# Shaping a nanobody against a BrnT family toxin

Target, a BrnT family toxin from Desulfoluna (possibly a single domain): MEIIWDPDKAALNMIKHGVRFSDAEAALWDALALTLEEQVHAGEKRHVTLGMSMTGFLVVVVYVYRGECIRIISARKATKRERKSYGKGI

Starting nanobody: QVQLVESGGGVVQAGGSLRLSCAASGSVSSDDLMAWYRQAPGNVRRLVAAIDVGNGRTNYEDSVRGRFTISRDNAENTVSLQMNSLKPEDTAIYYCNVNKYRNNIVLTSDSWGQGTQVTVSS

This is the structural model for those sequences.
């Protein structure tokens, strides 16, 4: 499974959230990641994962499946409540 | 739904200036991003400049930094792109875009205008 993204979406995401998609993709391989609420946008199912970024902070990543690829749509830092949920995987 | 109408395109000599405008009909909130993209013949559409509606933070593609300025007029619900020191490689169809967010966090939709042609001749 390959992870891809639109470079322009990544640039907008950096403006909006201050998170690089290249850093956030690690959350999709995080063994402790949590699946959050799924979304539907324009008839497309979006998946939401809370996981650890490559540089060591928790992120919420929104992504879709595109054939054999995963495309990242957005990524942001986890809220305080979300960070508690990740640790509580106790 | 947001509908976007671009204007201000045209033909200009190299070194000249143009100002593009984008009028948004419908709701644009402080949670949203507005942007200009461009598409040159034979190429994919690429981000040129973006502005965060709520805080005014901007970003520019490297090749336009220092020459182009994105700005927003909240009272008229418009975003503008001032393009100075135009070069032939700036020739493209320019598109206005808005990314809408719920609660300043969740990307919910994006909308595009029809585009306006900018042609820079030497």
């Amino acid at each position: 499974m390959e992870i891809i993204w639109d470079p322009d979406k990544a640039a907008l995401n950096m403006i909006k959230h201050g998170v690089r998609f290249s850093d956030a993709e690690a959350a999709l391989w995080d063994a402790l990641a949590l699946t959050l609420e799924e979304q539907v946008h324009a008839g497309e199912k979006r998946h939401v994962t809370l996981g650890m970024s490559m540089t060591g902070f928790l992120v919420v990543v929104v992504y879709v499946y595109r054939g054999e690829c995963i495309r990242i749509i957005s990524a942001r830092k986890a809220t305080k409540r979300e960070r508690k949920s990740y640790g509580k995987g106790i | 739904q947001v509908q976007l109408v671009e204007s201000g395109g045209g033909v200009v000599q190299a070194g000249g200036s143009l100002r593009l405008s984008c009028a948004a009909s419908g709701s644009v909130s402080s949670d949203d991003l507005m942007a200009w993209y461009r598409q040159a013949p034979g190429n994919v559409r690429r981000l040129v400049a973006a502005i965060d509606v709520g805080n005014g933070r901007t970003n520019y593609e490297d090749s336009v930094r220092g020459r182009f300025t994105i700005s927003r007029d909240n009272a008229e619900n418009t975003v503008s792109l001032q393009m100075n020191s135009l070069k032939p490689e700036d020739t493209a169809i320019y598109y206005c875009n808005v990314n809408k967010y719920r609660n300043n966090i969740v990307l919910t939709s994006d909308s595009w205008g029809q585009g306006t042609q900018v042609t820079v001749s030497s």

The site centred on a helical stretch of the toxin. The nanobody's framework met the toxin's Asp8 and Leu12, while CDR1 and CDR2 covered Leu12, Ile15 and Lys16. CDR3 reached Lys9, Lys16 and, on a strand, His41. Residues are numbered sequentially along each chain, not by an antibody scheme.

All structures and outcomes here are a model's predictions, plausible but untested by experiment. Each mutant was made from, and compared with, the best design up to that point, called the template.

## CDR3 and CDR1

I105P+S109T, both in CDR3, gave a far poorer predicted binder. The nanobody's Ile105 had made no steady contact and Ser109 only grazed the toxin's His41, yet the mutant could not be placed reliably. Lost contacts hardly explain this; the loop's shape may have suffered.

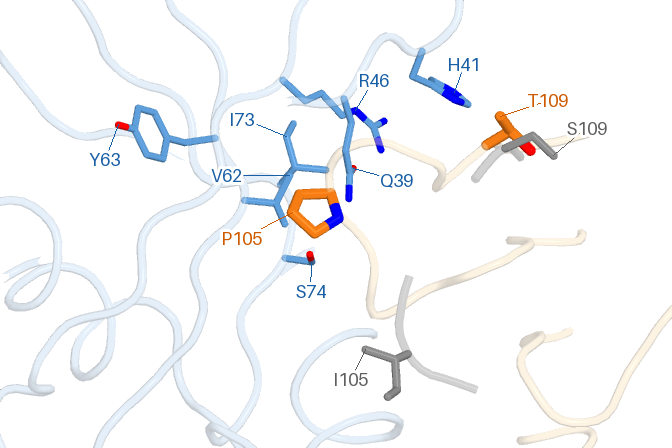
I105P+S109T laid onto the earlier pose near the toxin's His41, Arg46 and Ile73, with old side chains gray, new ones orange and toxin residues blue. Each close-up shows one of several predicted models, with close polar atoms joined by dashes; a bond that most other predictions lack is treated as absent in the text.

D31S+V106L left predicted binding about the same. In CDR1, Ser31 kept the hydrogen bond to the toxin's Lys16, a backbone bond that need not depend on the side chain. In CDR3, Leu106 found a backbone bond to the toxin's Arg46 and leaned on Ile73, but these additions brought no net gain.

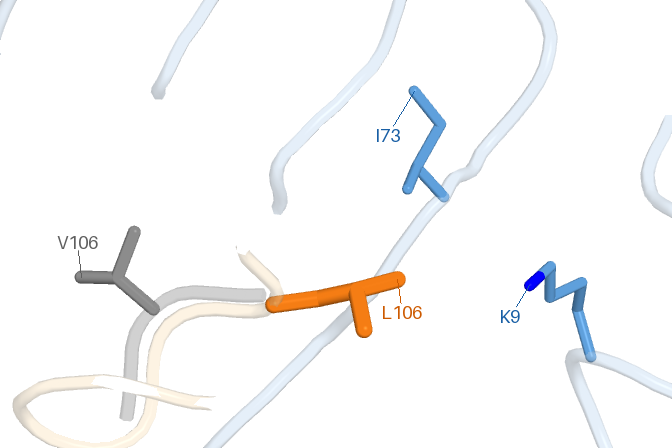
V106L with the toxin's Lys9 and Ile73, the old binder laid onto the new pose.

I105D produced a better predicted binder and became the template. Neither the old isoleucine nor the new aspartate touched the toxin steadily, so contacts offered no explanation. A negative charge may simply have suited a surface rich in lysine and arginine.

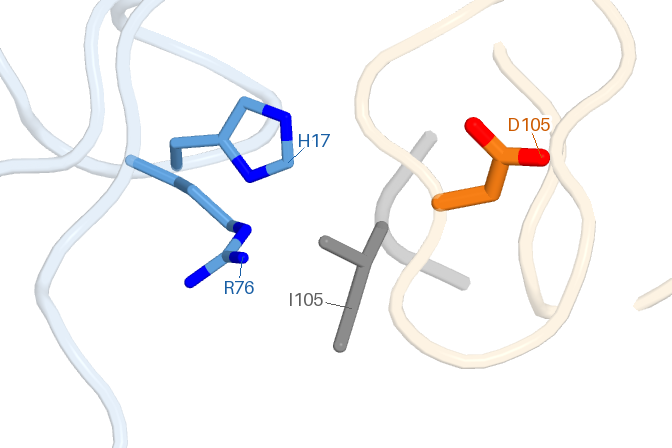
I105D with the toxin's His17 and Arg76.

## Along the toxin's helix

With L33W, the nanobody was a far poorer predicted binder. Leu33 of CDR1 had rested against the toxin's Leu12, and with tryptophan there no dependable pose emerged. The large ring probably did not fit against the helix.

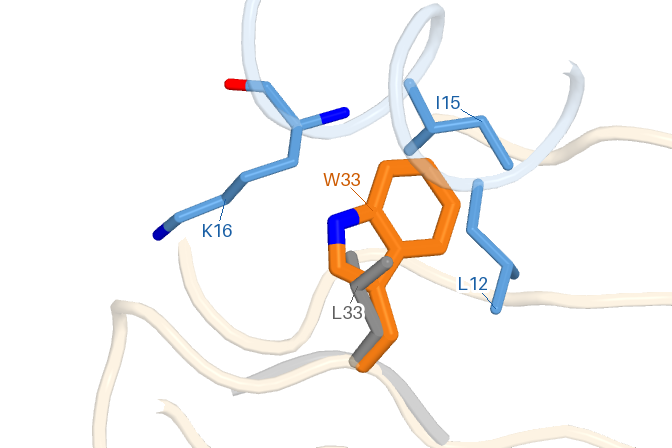
L33W laid onto the earlier pose beside the toxin's Leu12, Ile15 and Lys16.

D110Q made a poorer predicted binder. Asp110 in CDR3 had formed a salt bridge with the toxin's Lys9, and the mutant's placement was uncertain. Glutamine can hydrogen-bond but is neutral, which suggests that the charge mattered.

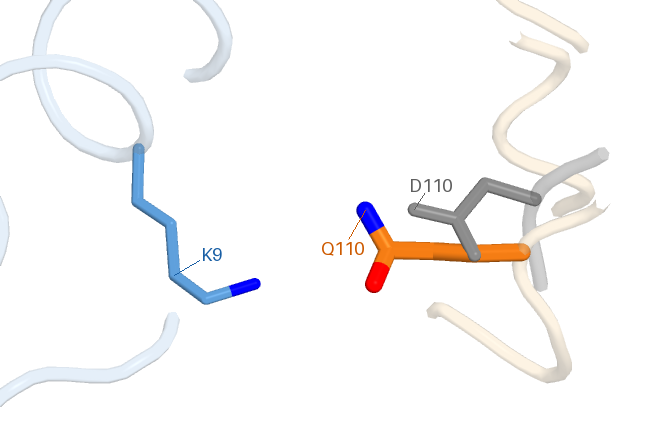
D110Q with the toxin's Lys9.

The pair L33F+Y101V was a far poorer predicted binder. The nanobody's Leu33 and Tyr101 had lain against the toxin's Leu12 and Lys16 respectively, and the mutant found no convincing pose. Another ring at 33 may have crowded the helix, but either change could have contributed.

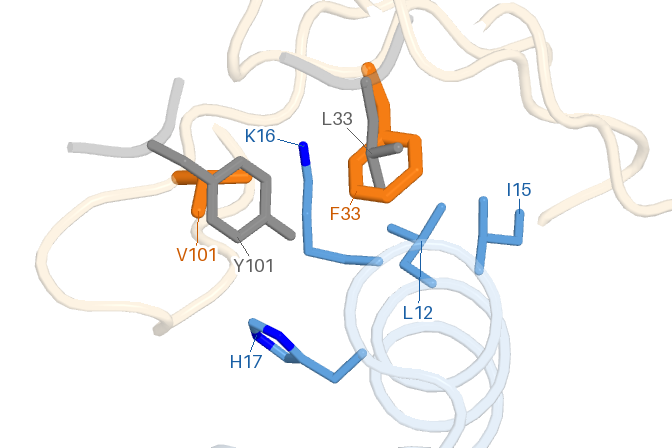
L33F+Y101V with the toxin's Leu12, Ile15, Lys16 and His17.

## CDR3 and the toxin's strands

T108D gave a better predicted binder and was carried forward. In the template, Thr108 only brushed the toxin's His41. Aspartate settled against His41 and Arg46 and formed a salt bridge with the arginine, a likely source of the gain.

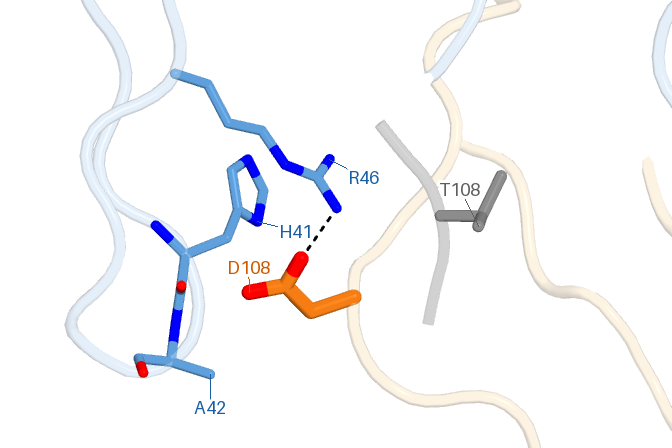
T108D with the toxin's His41 and Arg46, the old binder laid onto the new pose.

N104P yielded a far poorer predicted binder. The backbone of the nanobody's Asn104 had hydrogen-bonded to the toxin's His17, and the mutant had no trustworthy pose. Proline lacks an amide hydrogen and restricts the backbone, either of which could have upset the loop.

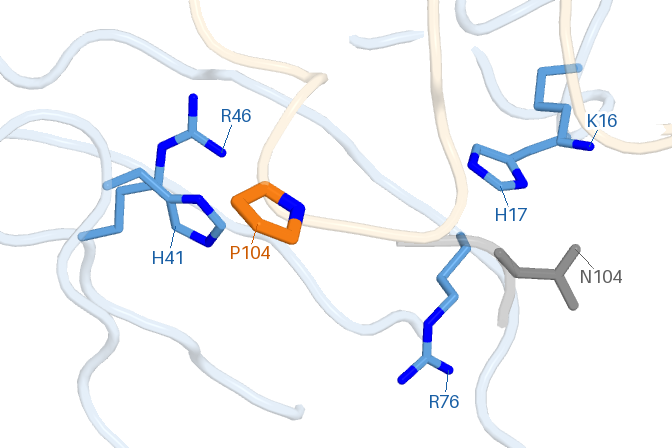
N104P laid onto the earlier pose near the toxin's Lys16, His17 and Arg76.

L107P+D110E was a better predicted binder, and both changes entered the template. Leu107 had made no steady contact, whereas Pro107 nestled against the toxin's Ile73 and Ser74 and made a backbone bond to Arg46. Glu110 preserved the salt bridge to the toxin's Lys9.

Elsewhere in CDR3, Asn104, Asp105 and Asp108 gained hydrogen bonds to the toxin's Lys16, His17 and His41 respectively, though Asp108 lost its salt bridge. Proline may have steadied a favorable loop shape, but neither change was tested alone.

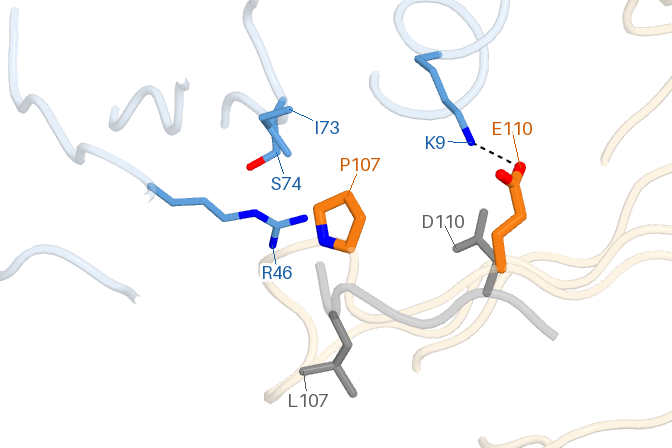
L107P+D110E with the toxin's Lys9, Arg46, Ile73 and Ser74.

## Around the toxin's Ile15 and Lys16

R57W, in CDR2, made a far poorer predicted binder. Arg57 had lain against the toxin's Ile15; tryptophan scarcely reached it, and the pose shifted. Arginine's flexible stem can cover a hydrophobic side chain in a way that a rigid ring perhaps could not.

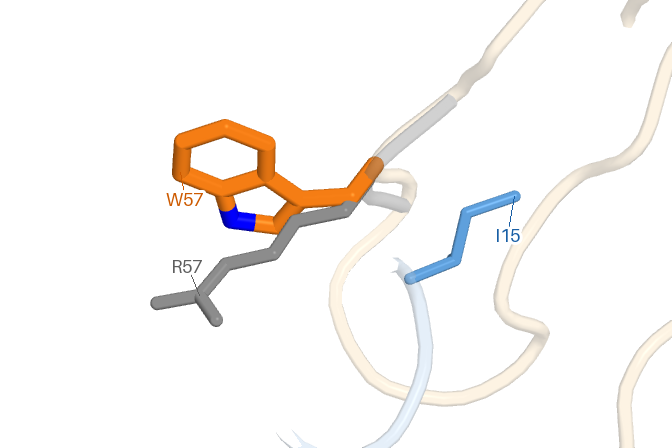
R57W with the toxin's Ile15.

L33T was neither a better nor a poorer predicted binder. Leu33 had pressed on the toxin's Leu12 and Lys16, while the smaller threonine only skimmed the helix. CDR2 may have compensated: although Asn59 lost touch with the toxin's Ile15, Asp52 gained a salt bridge to Lys16 and Asn55 bonded to the backbone of Ile15.

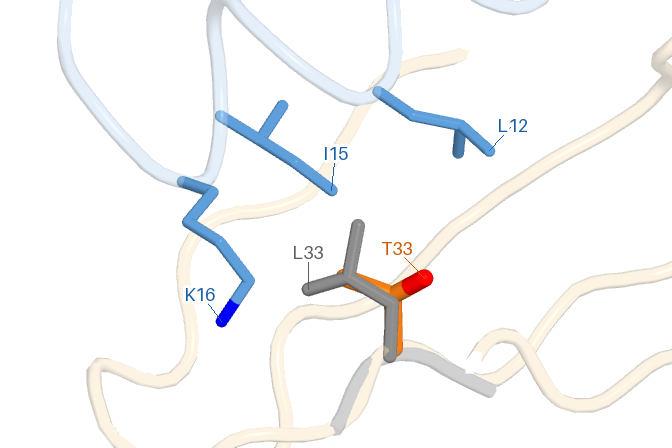
L33T with the toxin's Leu12, Ile15 and Lys16.

On its own, Y101V gave a poorer predicted binder. Tyrosine had lain along the toxin's Lys16, which valine hardly reached, suggesting that the ring was a useful surface for the lysine's long stem. The nanobody's Asn99 also lost its hydrogen bond to the toxin's Lys9, though Asp52 picked up a salt bridge to Lys16.

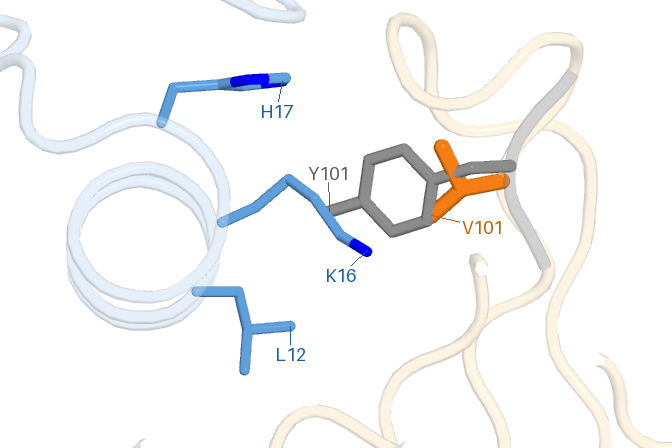
Y101V with the toxin's Leu12, Lys16 and His17.

## The length of CDR3

Y101D+D105Y resulted in a far poorer predicted binder. By now the template's Asp105 had a salt bridge to the toxin's Arg76 as well as its backbone bond to His17. Tyr105 lay against the toxin's Val48 instead, in a shifted pose. Asp101 still touched the toxin's Lys16, but the nanobody's Asn99, Asn104 and Pro107 lost hydrogen bonds. Moving the acid along the loop apparently could not replace the original arrangement.

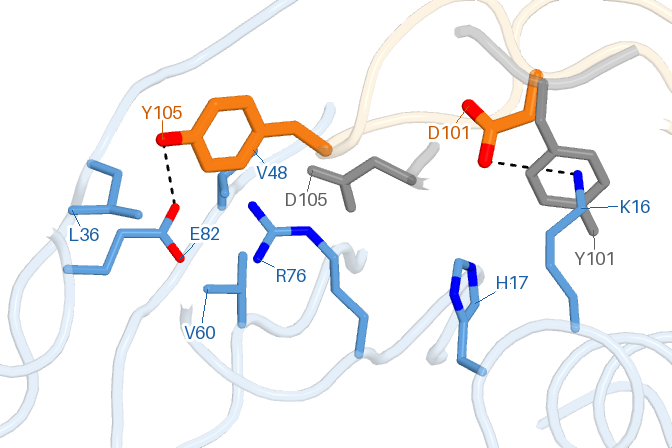
Y101D+D105Y with the toxin's Lys16, His17, Val48 and Arg76, the old binder laid onto the new pose.

R102H made no real difference to predicted binding. The nanobody's Arg102 had only grazed the toxin's Gln39, and histidine made no steady contact, so little seemed to be at stake.

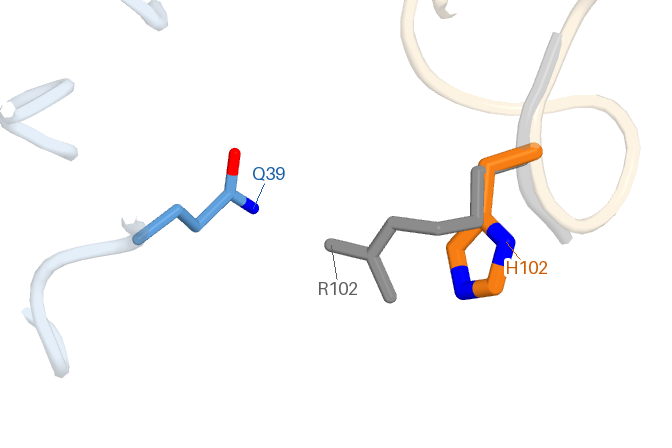
R102H with the toxin's Gln39.

A far poorer predicted binder came from D32A+P107S. Asp32 in CDR1 had only brushed the toxin's Lys16, and alanine made no lasting contact. Ser107 gave up proline's hold on the toxin's Arg46, Ile73 and Ser74 and touched Lys9 instead. New salt bridges formed elsewhere, but the nanobody's Asn99, Asn104 and Asp105 lost hydrogen bonds. This fits proline organizing the loop, although D32A may have shared the blame.

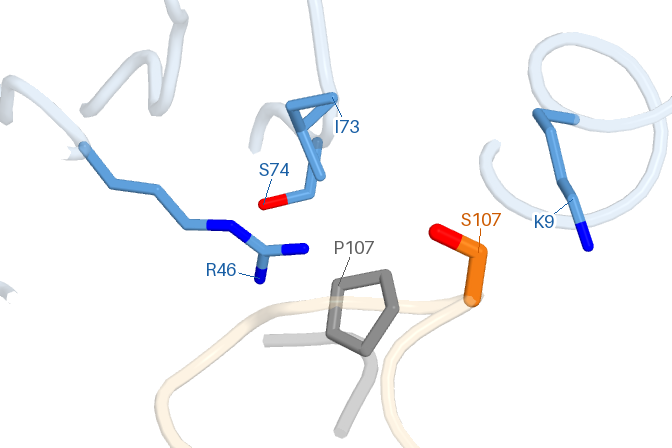
P107S with the toxin's Lys9, Arg46, Ile73 and Ser74.

D105Q was a far poorer predicted binder. Glutamine kept neither the salt bridge to the toxin's Arg76 nor the backbone bond to His17, and the pose moved. Polarity without charge seemed insufficient here.

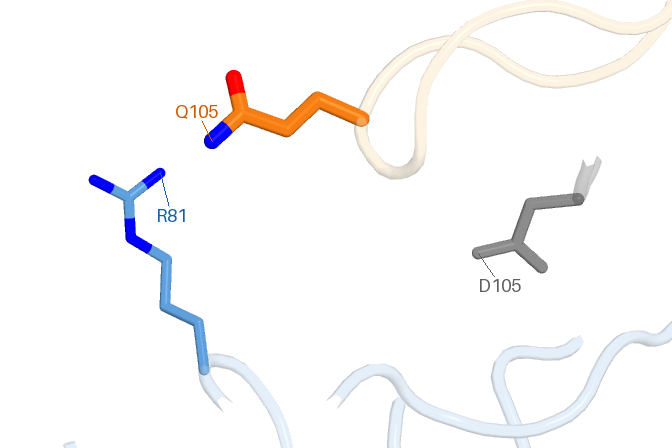
D105Q with the toxin's Arg81, the old binder laid onto the new pose.

D105L gave a poorer predicted binder. Leucine lost the same interactions and only skimmed the toxin's Ser74 and Arg76, while the nanobody's Asp108 let go of His41. This again pointed to the acid, though the contacts did not explain why leucine cost less than glutamine.

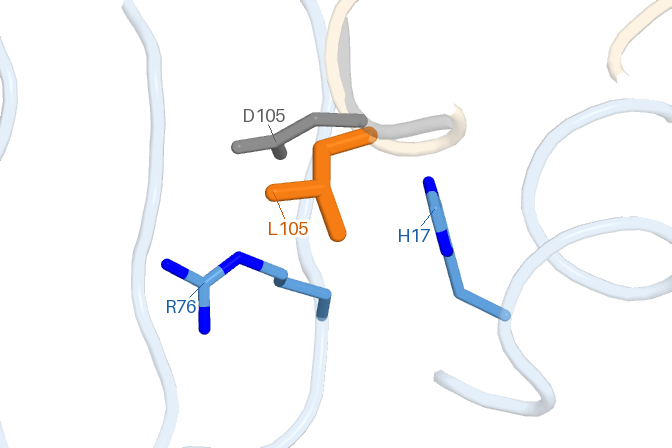
D105L with the toxin's His17 and Arg76.

## The helix face and the strand edge

L33I+N99Q made a better predicted binder and became the template. Ile33 kept leucine's contacts with the toxin's Leu12 and Lys16 and added Ile15. In CDR3, Gln99 retained the hydrogen bond to the toxin's Lys9 and, being longer than asparagine, also reached Leu12. The nanobody's Asp52 and Asn55 engaged Lys16 and Ile15, as they had with L33T. Fuller coverage of the helix probably helped, but the credit cannot be divided between the changes.

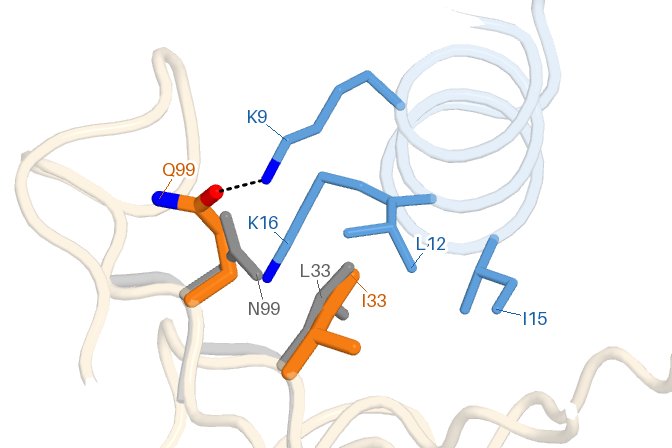
L33I+N99Q with the toxin's Lys9, Leu12, Ile15 and Lys16.

D105L+P107E proved a far poorer predicted binder. Leu105 lost aspartate's links to the toxin's His17 and Arg76. Glu107 only grazed the toxin's His41 and Arg46, without proline's backbone bond or its contact with Ile73, and the nanobody's Asn55 and Asn104 lost hydrogen bonds too. An acid near an arginine was evidently no guarantee of a salt bridge.

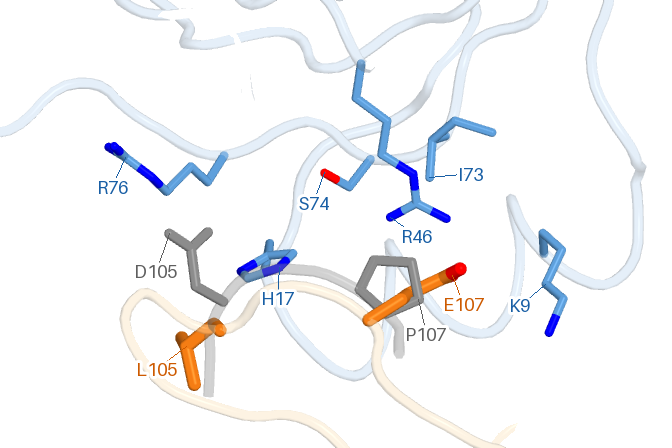
D105L+P107E with the toxin's His17, Arg46, Ile73 and Arg76.

## What the toxin asks of a binder

The best design carried L33I+N99Q+I105D+L107P+T108D+D110E. It was a far better predicted binder than the starting nanobody, with a confidently modelled interface.

Its sequence: QVQLVESGGGVVQAGGSLRLSCAASGSVSSDDIMAWYRQAPGNVRRLVAAIDVGNGRTNYEDSVRGRFTISRDNAENTVSLQMNSLKPEDTAIYYCNVQKYRNNDVPDSESWGQGTQVTVSS

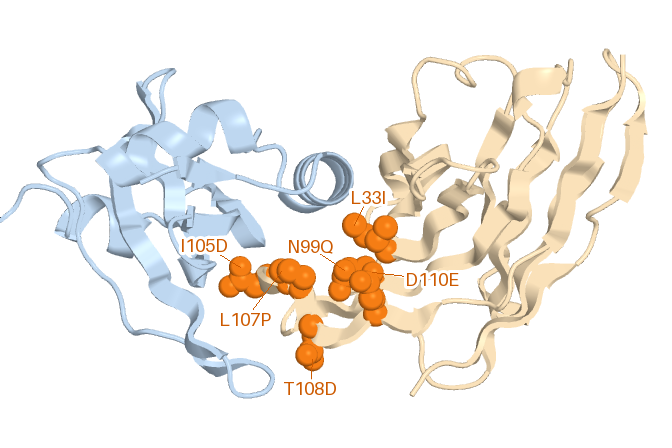
The whole final complex, with the toxin pale blue, the nanobody pale orange and side chains that differ from the start as orange spheres.

On the toxin's helix, the predictions favor a compact side chain at nanobody position 33, such as isoleucine, facing Leu12, Ile15 and Lys16. They also favor keeping Arg57 against the toxin's Ile15 and Tyr101 along Lys16, with an amide at 99 bonding to Lys9. The framework's Tyr37 and Leu47 sat against the toxin's Asp8 in both the starting and best designs, but were never varied.

In CDR3, the predictions favor well-placed acids: aspartate at 105 for the toxin's Arg76, aspartate at 108 near His41 and Arg46, and aspartate or glutamate at 110 for Lys9. Proline suited position 107, against the toxin's Ile73, although it was only ever changed alongside another residue. Positions 31, 102 and 106 appeared more forgiving.

The predictions argue against aromatic rings at nanobody positions 33 and 57, valine at 101, proline at 104, and removing the negative charge from 105 or 110.